# A minibinder against the adenine-specific methyltransferase of Fimbriiglobus ruber

The starting design was an 81-residue minibinder with three helices, and it had no well-defined position on its target, the *Fimbriiglobus ruber* adenine-specific methyltransferase.

Target sequence: MGEPAYHQFLTSALGAAVTHLRPGGAFYVWHADLHGLTVRAACGDAGLTVRQCLVWVKPGLVLGRQDYHWRHEPCLYGWADGAAHTWLGDRSQTTVLEFGKPAKNADHPTMKPVDLFAYLIATRAPRVGPSLTRSAGPGPL

Starting binder: MEEFKLSEEDRKELEEFIEEFREELKKLLKEGKLDLLKEFMEDFYPRLKRRASSEEMELEYLMQLQNASFSVFFEFEEENR

In silico complex, binder last:
């Protein structure tokens, strides 16, 4: 499957995902470095405004055929139009994210480290704060 | 800054859902049915979102599903080079 097919895949996947973003809701689009141009184009086609590129620095090397071993994954960050976004980080956050322990066992090969996502979520959702989706939903609380 | 954590039960349910998603997406890609991809994603996103009981869970779930979709595509590309 070539780059045009990858662009079609991304446009479809992001197009579906965007209908589930609340106004002002944050999005994080992870991708392989070599596909960055195509992913940014697909974000634009889906109506997503990319604000920053975050870089997850992995705890260990990813072996491959490249001259430099891969050790990062980029993530495109922004928020949906239509409302103010929520930012709960302080002034110390940067675009370089160093998370995860060196893996000795493959605990969850289909998921990124839990502490990485927990960090990102903490910058967006308060423990007791307003929500655009009415936080008083039918949950067990 | 405090960390958000899924319960072990919620994490296990998410892992099982993500694995179902990955397997179905792999089938769709191998069959060359890219024209059905948007409808496929529109089926899975609401199912996952309905499992979330908080904004924190919604964000975690959407990020994991998005990551899984790109991971499946990348694996498919590697297998078909």
């Amino acid at each position: 499957m070539g780059e045009p097919a990858y662009h079609q895949f991304l446009t479809s996947a992001l197009g579906a995902a965007v209908t589930h973003l609340r106004p002002g809701g944050a999005f994080y689009v992870w991708h392989a470095d070599l596909h960055g141009l195509t992913v940014r184009a697909a974000c634009g086609d889906a109506g997503l405004t990319v604000r920053q590129c975050l870089v997850w620095v992995k705890p260990g090397l990813v072996l491959g055929r490249q001259d430099y071993h891969w050790r990062h994954e980029p993530c495109l960050y922004g928020w949906a139009d239509g409302a103010a976004h929520t930012w709960l980080g302080d002034r110390s956050q940067t675009t370089v994210l160093e998370f995860g322990k060196p893996a000795k066992n493959a605990d969850h090969p289909t998921m990124k480290p839990v502490d990485l996502f927990a960090y990102l979520i903490a910058t967006r959702a308060p423990r007791v704060g307003p929500s655009l989706t009415r936080s008083a939903g039918p949950g067990p609380l | 800054m405090e960390e958000f954590k899924l319960s072990e039960e919620d994490r296990k349910e998410l892992e099982e859902f993500i694995e179902e998603f990955r397997e179905e997406l792999k089938k769709l890609l191998k069959e060359g049915k890219l024209d059905l991809l948007k409808e496929f994603m529109e089926d899975f996103y609401p199912r996952l979102k309905r499992r979330a009981s908080s904004e924190e869970m919604e964000l975690e779930y959407l990020m994991q599903l998005q990551n899984a979709s790109f991971s499946v595509f990348f694996e498919f590309e590697e297998e078909n080079r």

All structures here were modelled, so every effect on binding is a prediction rather than a measurement. Each variant was built on the current lead, the best design up to that point. Residues belong to the binder unless identified as the target's.

## Helix 3 and the target's N-terminal region

F74→E improved predicted affinity over the starting design and became the current lead. The binder now took up a defined pose, although E74, late in helix 3, only grazed target A32. So light a contact did not explain the gain by itself.

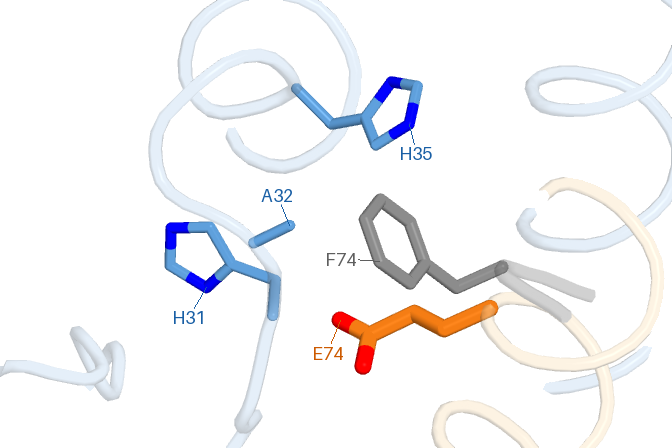
F74→E, with the old side chain in gray, the new one in orange and target H31, A32 and H35 in blue. Each close-up shows one of several predicted models, with close polar atoms joined by dashes; the discussion ignores those that don't recur across predictions.

Once F70→I + F73→Y was made, the modelled interaction strengthened, and both substitutions were kept. F70 had rested against target W30 and H31, whereas I70 met target L10 and H31. Y73 preserved the ring's contacts with target M1, Y6 and F9 and added a hydrogen bond to the target Y6 backbone. Either change could have been responsible.

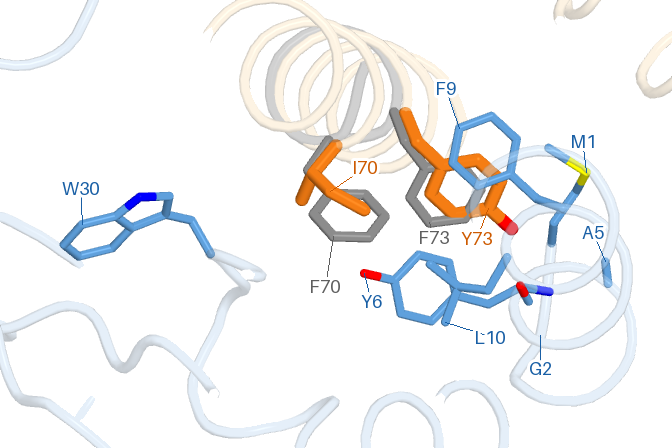
F70→I + F73→Y beside target M1, Y6, F9, L10 and W30.

Under Y73→K + E74→S, predicted binding was far worse, and the pair was dropped. K73 still reached target Y6 and F9 but lost target M1 and the backbone hydrogen bond. S74 gave up the bond that E74 had by then formed to the target A32 backbone, and the pose shifted.

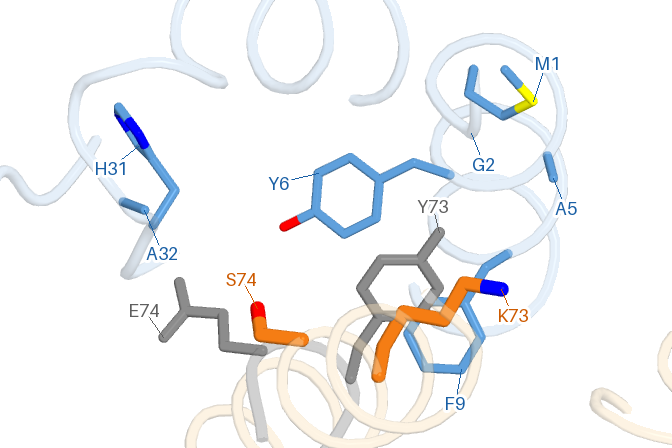
Y73→K + E74→S beside target M1, Y6, F9 and A32.

The E77→M variant had higher predicted affinity and became the current lead. Glutamate had merely brushed target M1 and H35, while methionine settled against target Y6 and H35, and E74 gained packing against target Y6 and H31. A flexible nonpolar chain probably suited these ring faces better than a charge.

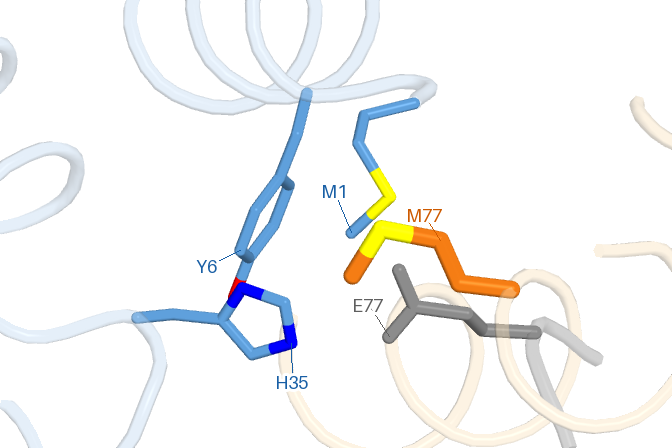
E77→M beside target M1, Y6 and H35.

## Along helices 2 and 3

The binder bearing E58→V was predicted to engage less tightly than the current lead and was set aside. E58, early in helix 3, had formed a salt bridge with target R22. Valine found no lasting partner and the binder moved, suggesting that the charge pair had helped hold that pose.

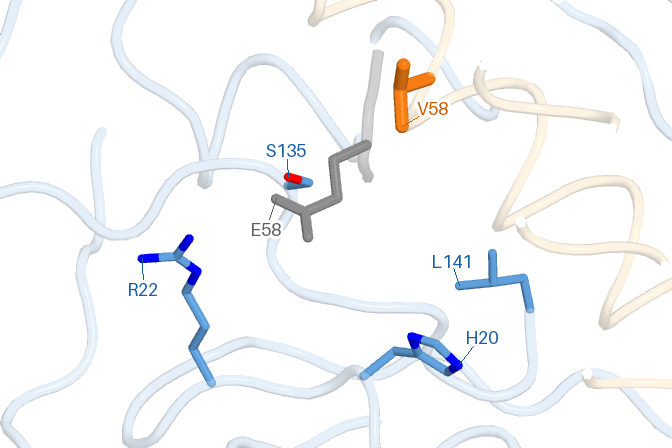
E58→V beside target H20, R22, S135 and L141.

E74→D sharply diminished predicted affinity and was rejected. E74 had hydrogen-bonded to target Y6 and the target A32 backbone, while also lying against target H31 and H35. Aspartate held none of these, and M77 lost target Y6 and H35 too. With the charge unchanged and the chain one methylene shorter, insufficient reach was the likely cause.

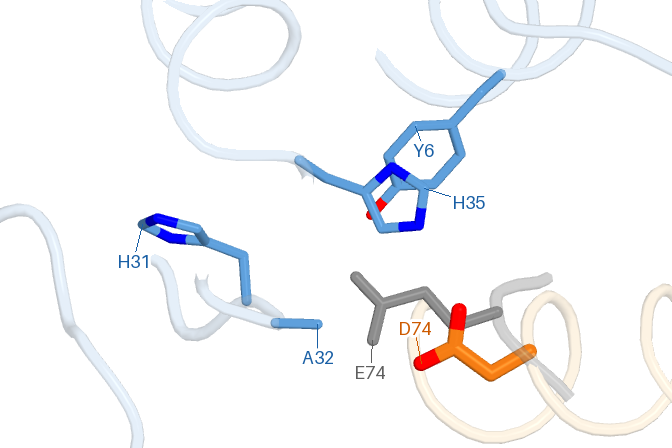
E74→D beside target Y6, H31, A32 and H35.

With L37→G + E56→M + L59→F in place, the modelled interaction was severely undermined, and the set was discarded. L37 in helix 2 had touched target F9 and S12. In helix 3, E56 had met target I121 and A125, and L59 target I121 and R124. The variant could no longer be placed reliably. Glycine may have loosened its helix, but the three effects could not be separated.

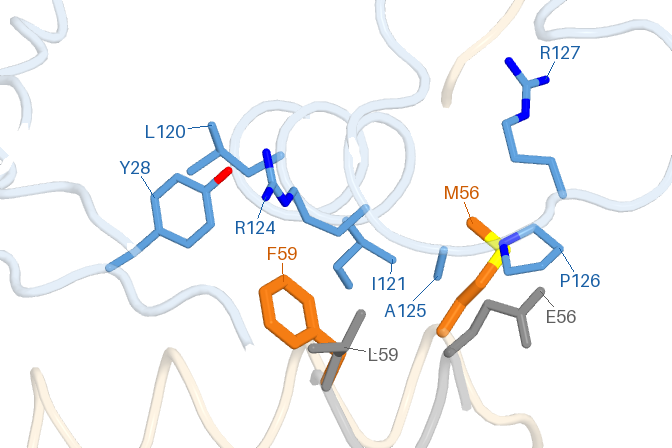
E56→M + L59→F beside target I121, R124, A125 and R127.

Under L62→M, predicted binding was essentially unaffected, so leucine stayed. Methionine turned a glancing contact between helix 3 and target H20 into fuller packing, which apparently added little.

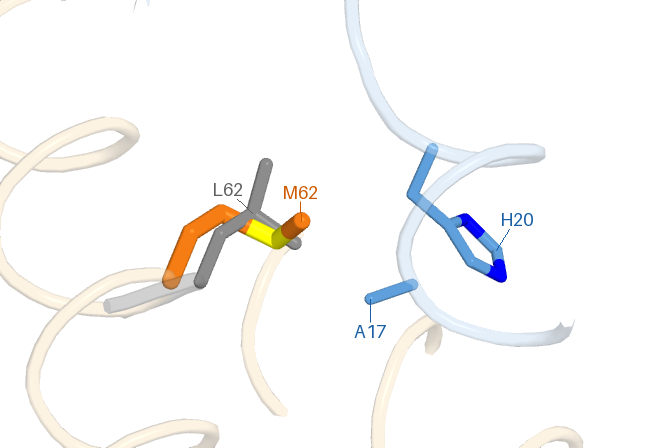
L62→M beside target A17 and H20.

The M1→I + L37→M + E74→Y variant had lower predicted affinity and was not kept. The previously free N-terminal residue now touched target A122, and M37 added target A13. Y74 made hydrogen bonds to the same partners as glutamate but lost target H31, and M77 came away from target Y6 and H35. The bulkier ring may have disturbed its neighbours, though it was not tested alone.

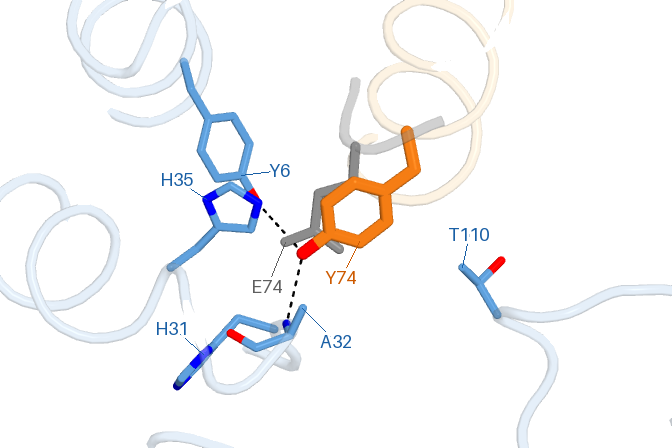
E74→Y beside target Y6, H31, A32 and H35.

The binder bearing Q64→L + M77→R was predicted to engage far less tightly and was discarded. L64, midway along helix 3, kept target F117 and added target I121. R77 exchanged methionine's packing on target Y6 and H35 for a hydrogen bond to that histidine, and the pose changed. This fitted a nonpolar preference at 77, without ruling out harm from L64.

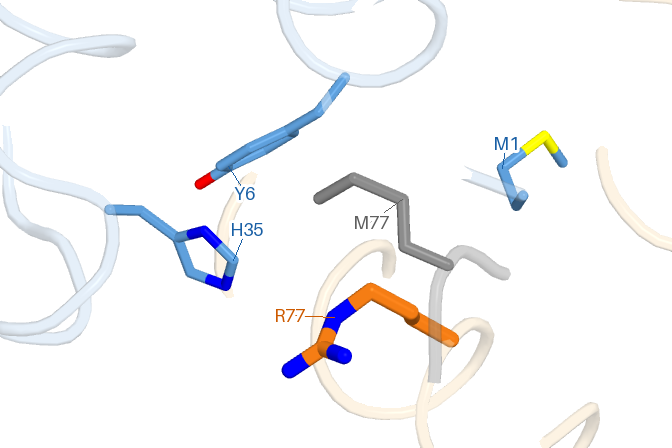
M77→R beside target M1, Y6 and H35.

L48→S improved predicted affinity and was carried forward. Neither residue at this helix 2 position held a contact with the target, so the effect was presumably indirect. Elsewhere, F4 gained target A118, L6 gained target V114, and R11 formed a salt bridge with target D115, while the bridge from E55 to target R22 was among the contacts lost.

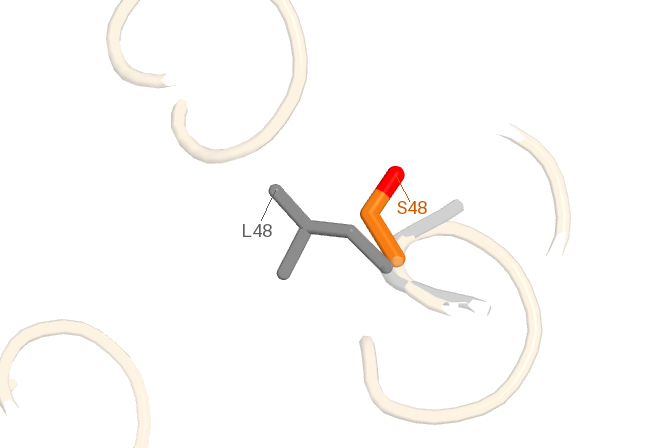
L48→S, with the old binder laid onto the new pose and no target residue near enough to draw.

## The surfaces around target F9 and F117

Once L25→F + P46→D + Q64→M was made, the modelled interaction strengthened, and all three entered the current lead. Position 25 in helix 1 still touched target F9, and position 46 remained off the interface. M64 gave up a hydrogen bond to the target K112 backbone but added target V114 to its contacts with target M111 and F117. Methionine plausibly suited this hydrophobic patch, although removing a proline from helix 2 could also have helped.

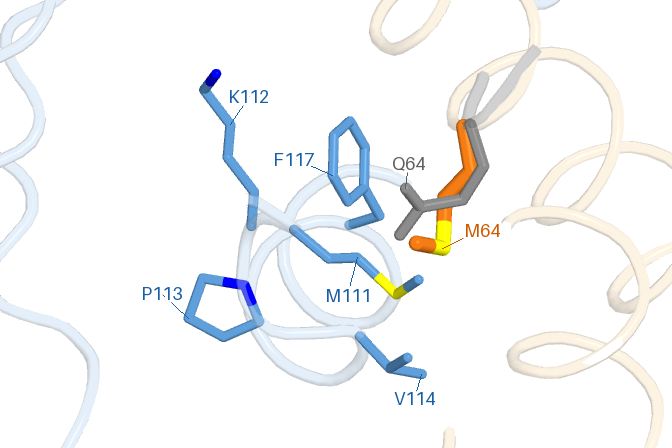
Q64→M beside target M111, K112, V114 and F117.

Under S69→V + Y73→N + F76→Y, predicted binding was far worse, and none of these helix 3 substitutions was kept. V69 packed against target F9, which serine had only skimmed, while Y76 lost phenylalanine's contact with target M1. N73 still touched target M1, Y6 and F9, but probably offered them less surface than a ring.

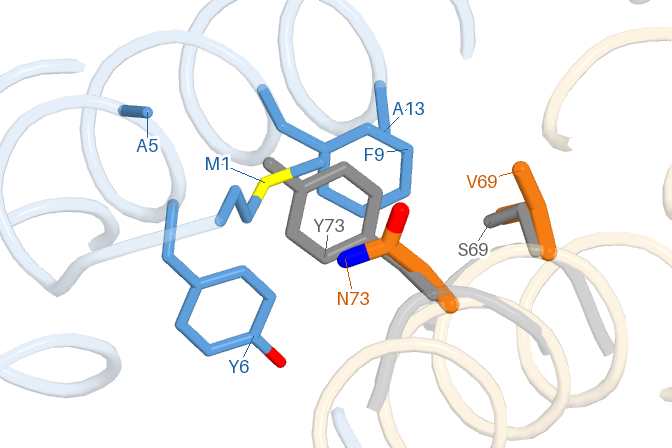
S69→V + Y73→N beside target M1, Y6, F9 and A13.

The E60→L variant had predicted affinity similar to the current lead's, so glutamate stayed. Leucine kept this helix 3 position against target F117 and I121 but lost a hydrogen bond to the target A118 backbone. Either that bond mattered little or the more hydrophobic chain made up for it.

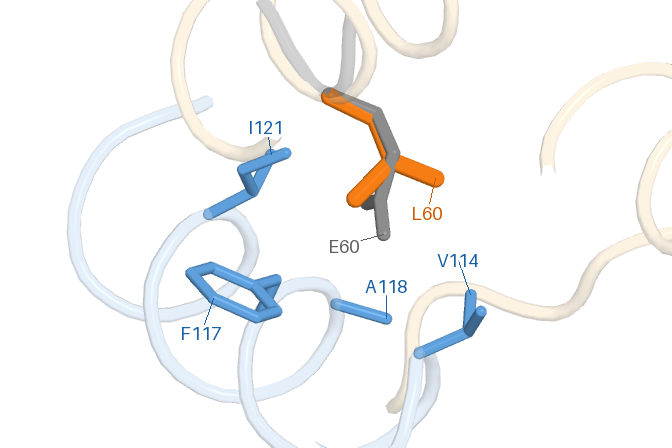
E60→L beside target F117, A118 and I121.

## Helices 1 and 2 at the interface

The binder bearing Y45→M + R51→K, both in helix 2, was predicted to engage far less tightly and was rejected. Y45 had covered target A16, A17 and H20, whereas methionine scarcely reached the histidine, and K49 lost its hydrogen bond to that same residue. Position 51 held no target contact in either form, making the missing ring the likelier cause.

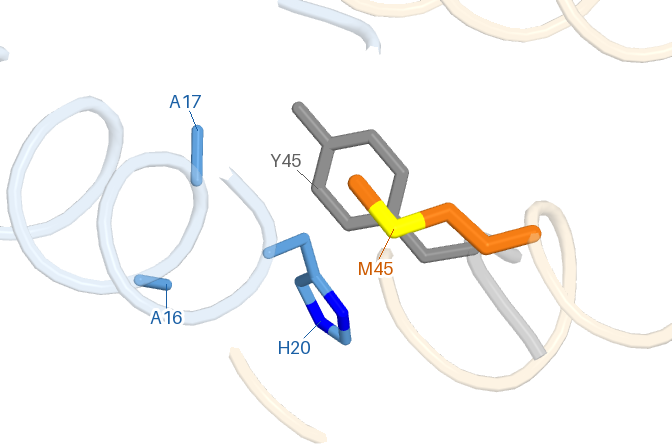
Y45→M beside target A16, A17 and H20.

E19→P + Y45→M greatly diminished predicted affinity and was also dropped. E19 had packed against and hydrogen-bonded to target H108, but now no dependable pose emerged. Proline may have disrupted helix 1, compounding the loss of the Y45 ring.

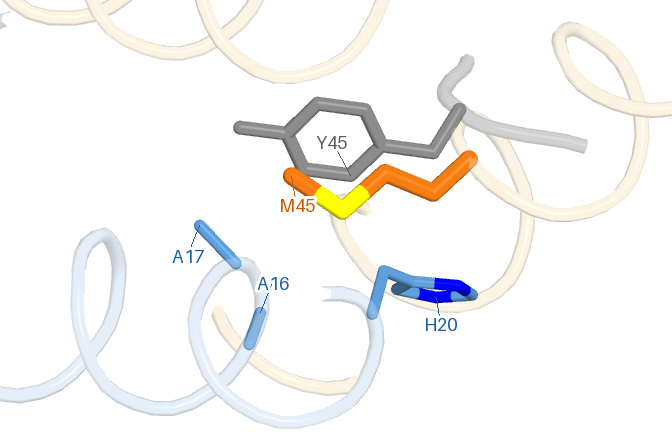
Y45→M, from the variant that also carried E19→P, beside target A16, A17 and H20.

Once E15→D was made, the modelled interaction was severely undermined, and glutamate was retained. E15 had stretched from helix 1 to target M111 and V114, while aspartate kept neither contact. The pose shifted, and R11 lost its salt bridge with target D115. As at 74, length seemed to matter even with the charge preserved.

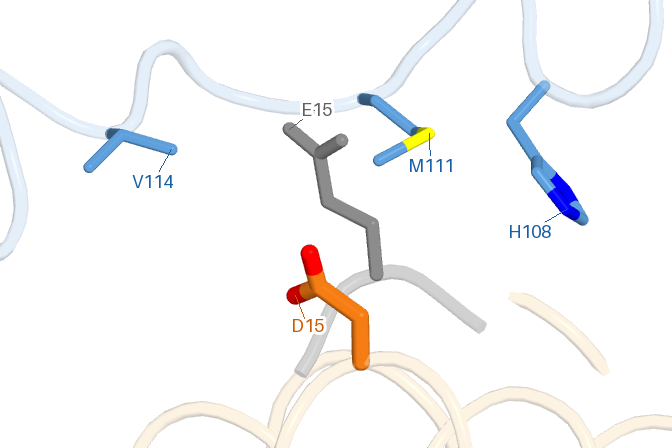
E15→D beside target H108, M111 and V114.

## The interface as a whole

The best design carried L25→F + P46→D + L48→S + Q64→M + F70→I + F73→Y + F74→E + E77→M. It had a confidently modelled interface and was predicted to bind far better than the start.

Final binder: MEEFKLSEEDRKELEEFIEEFREEFKKLLKEGKLDLLKEFMEDFYDRSKRRASSEEMELEYLMMLQNASISVYEEFMEENR

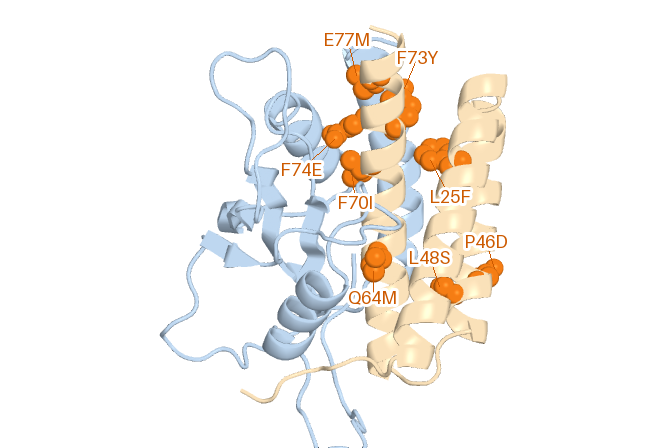
The final complex, with the target in pale blue, the binder in pale orange and the side chains that differ from the start as orange spheres.

The predictions favored a binder whose helix 3 spanned two target surfaces. Around target Y6, F9 and H35, they favored an aromatic residue at 73, methionine at 77 and glutamate at 74, which apparently needed both reach and hydrogen bonding. On the hydrophobic surface formed by target M111, V114, F117 and I121, the best design placed nonpolar L59, M63 and M64, and position 60 accepted either glutamate or leucine.

From the other helices, the predictions favored the full length of glutamate at 15 and probably a ring at 45. Polar contacts accompanied these, from R11 to target D115, E19 to target H108 and K49 to target H20.

The clearest thing to avoid was shortening E15 or E74 to aspartate, and valine at 58 also lowered predicted affinity. Less certainly, since they came with other substitutions, the predictions disfavored losing the rings at 45 and 73, arginine at 77, and helix breakers at 19 and 37.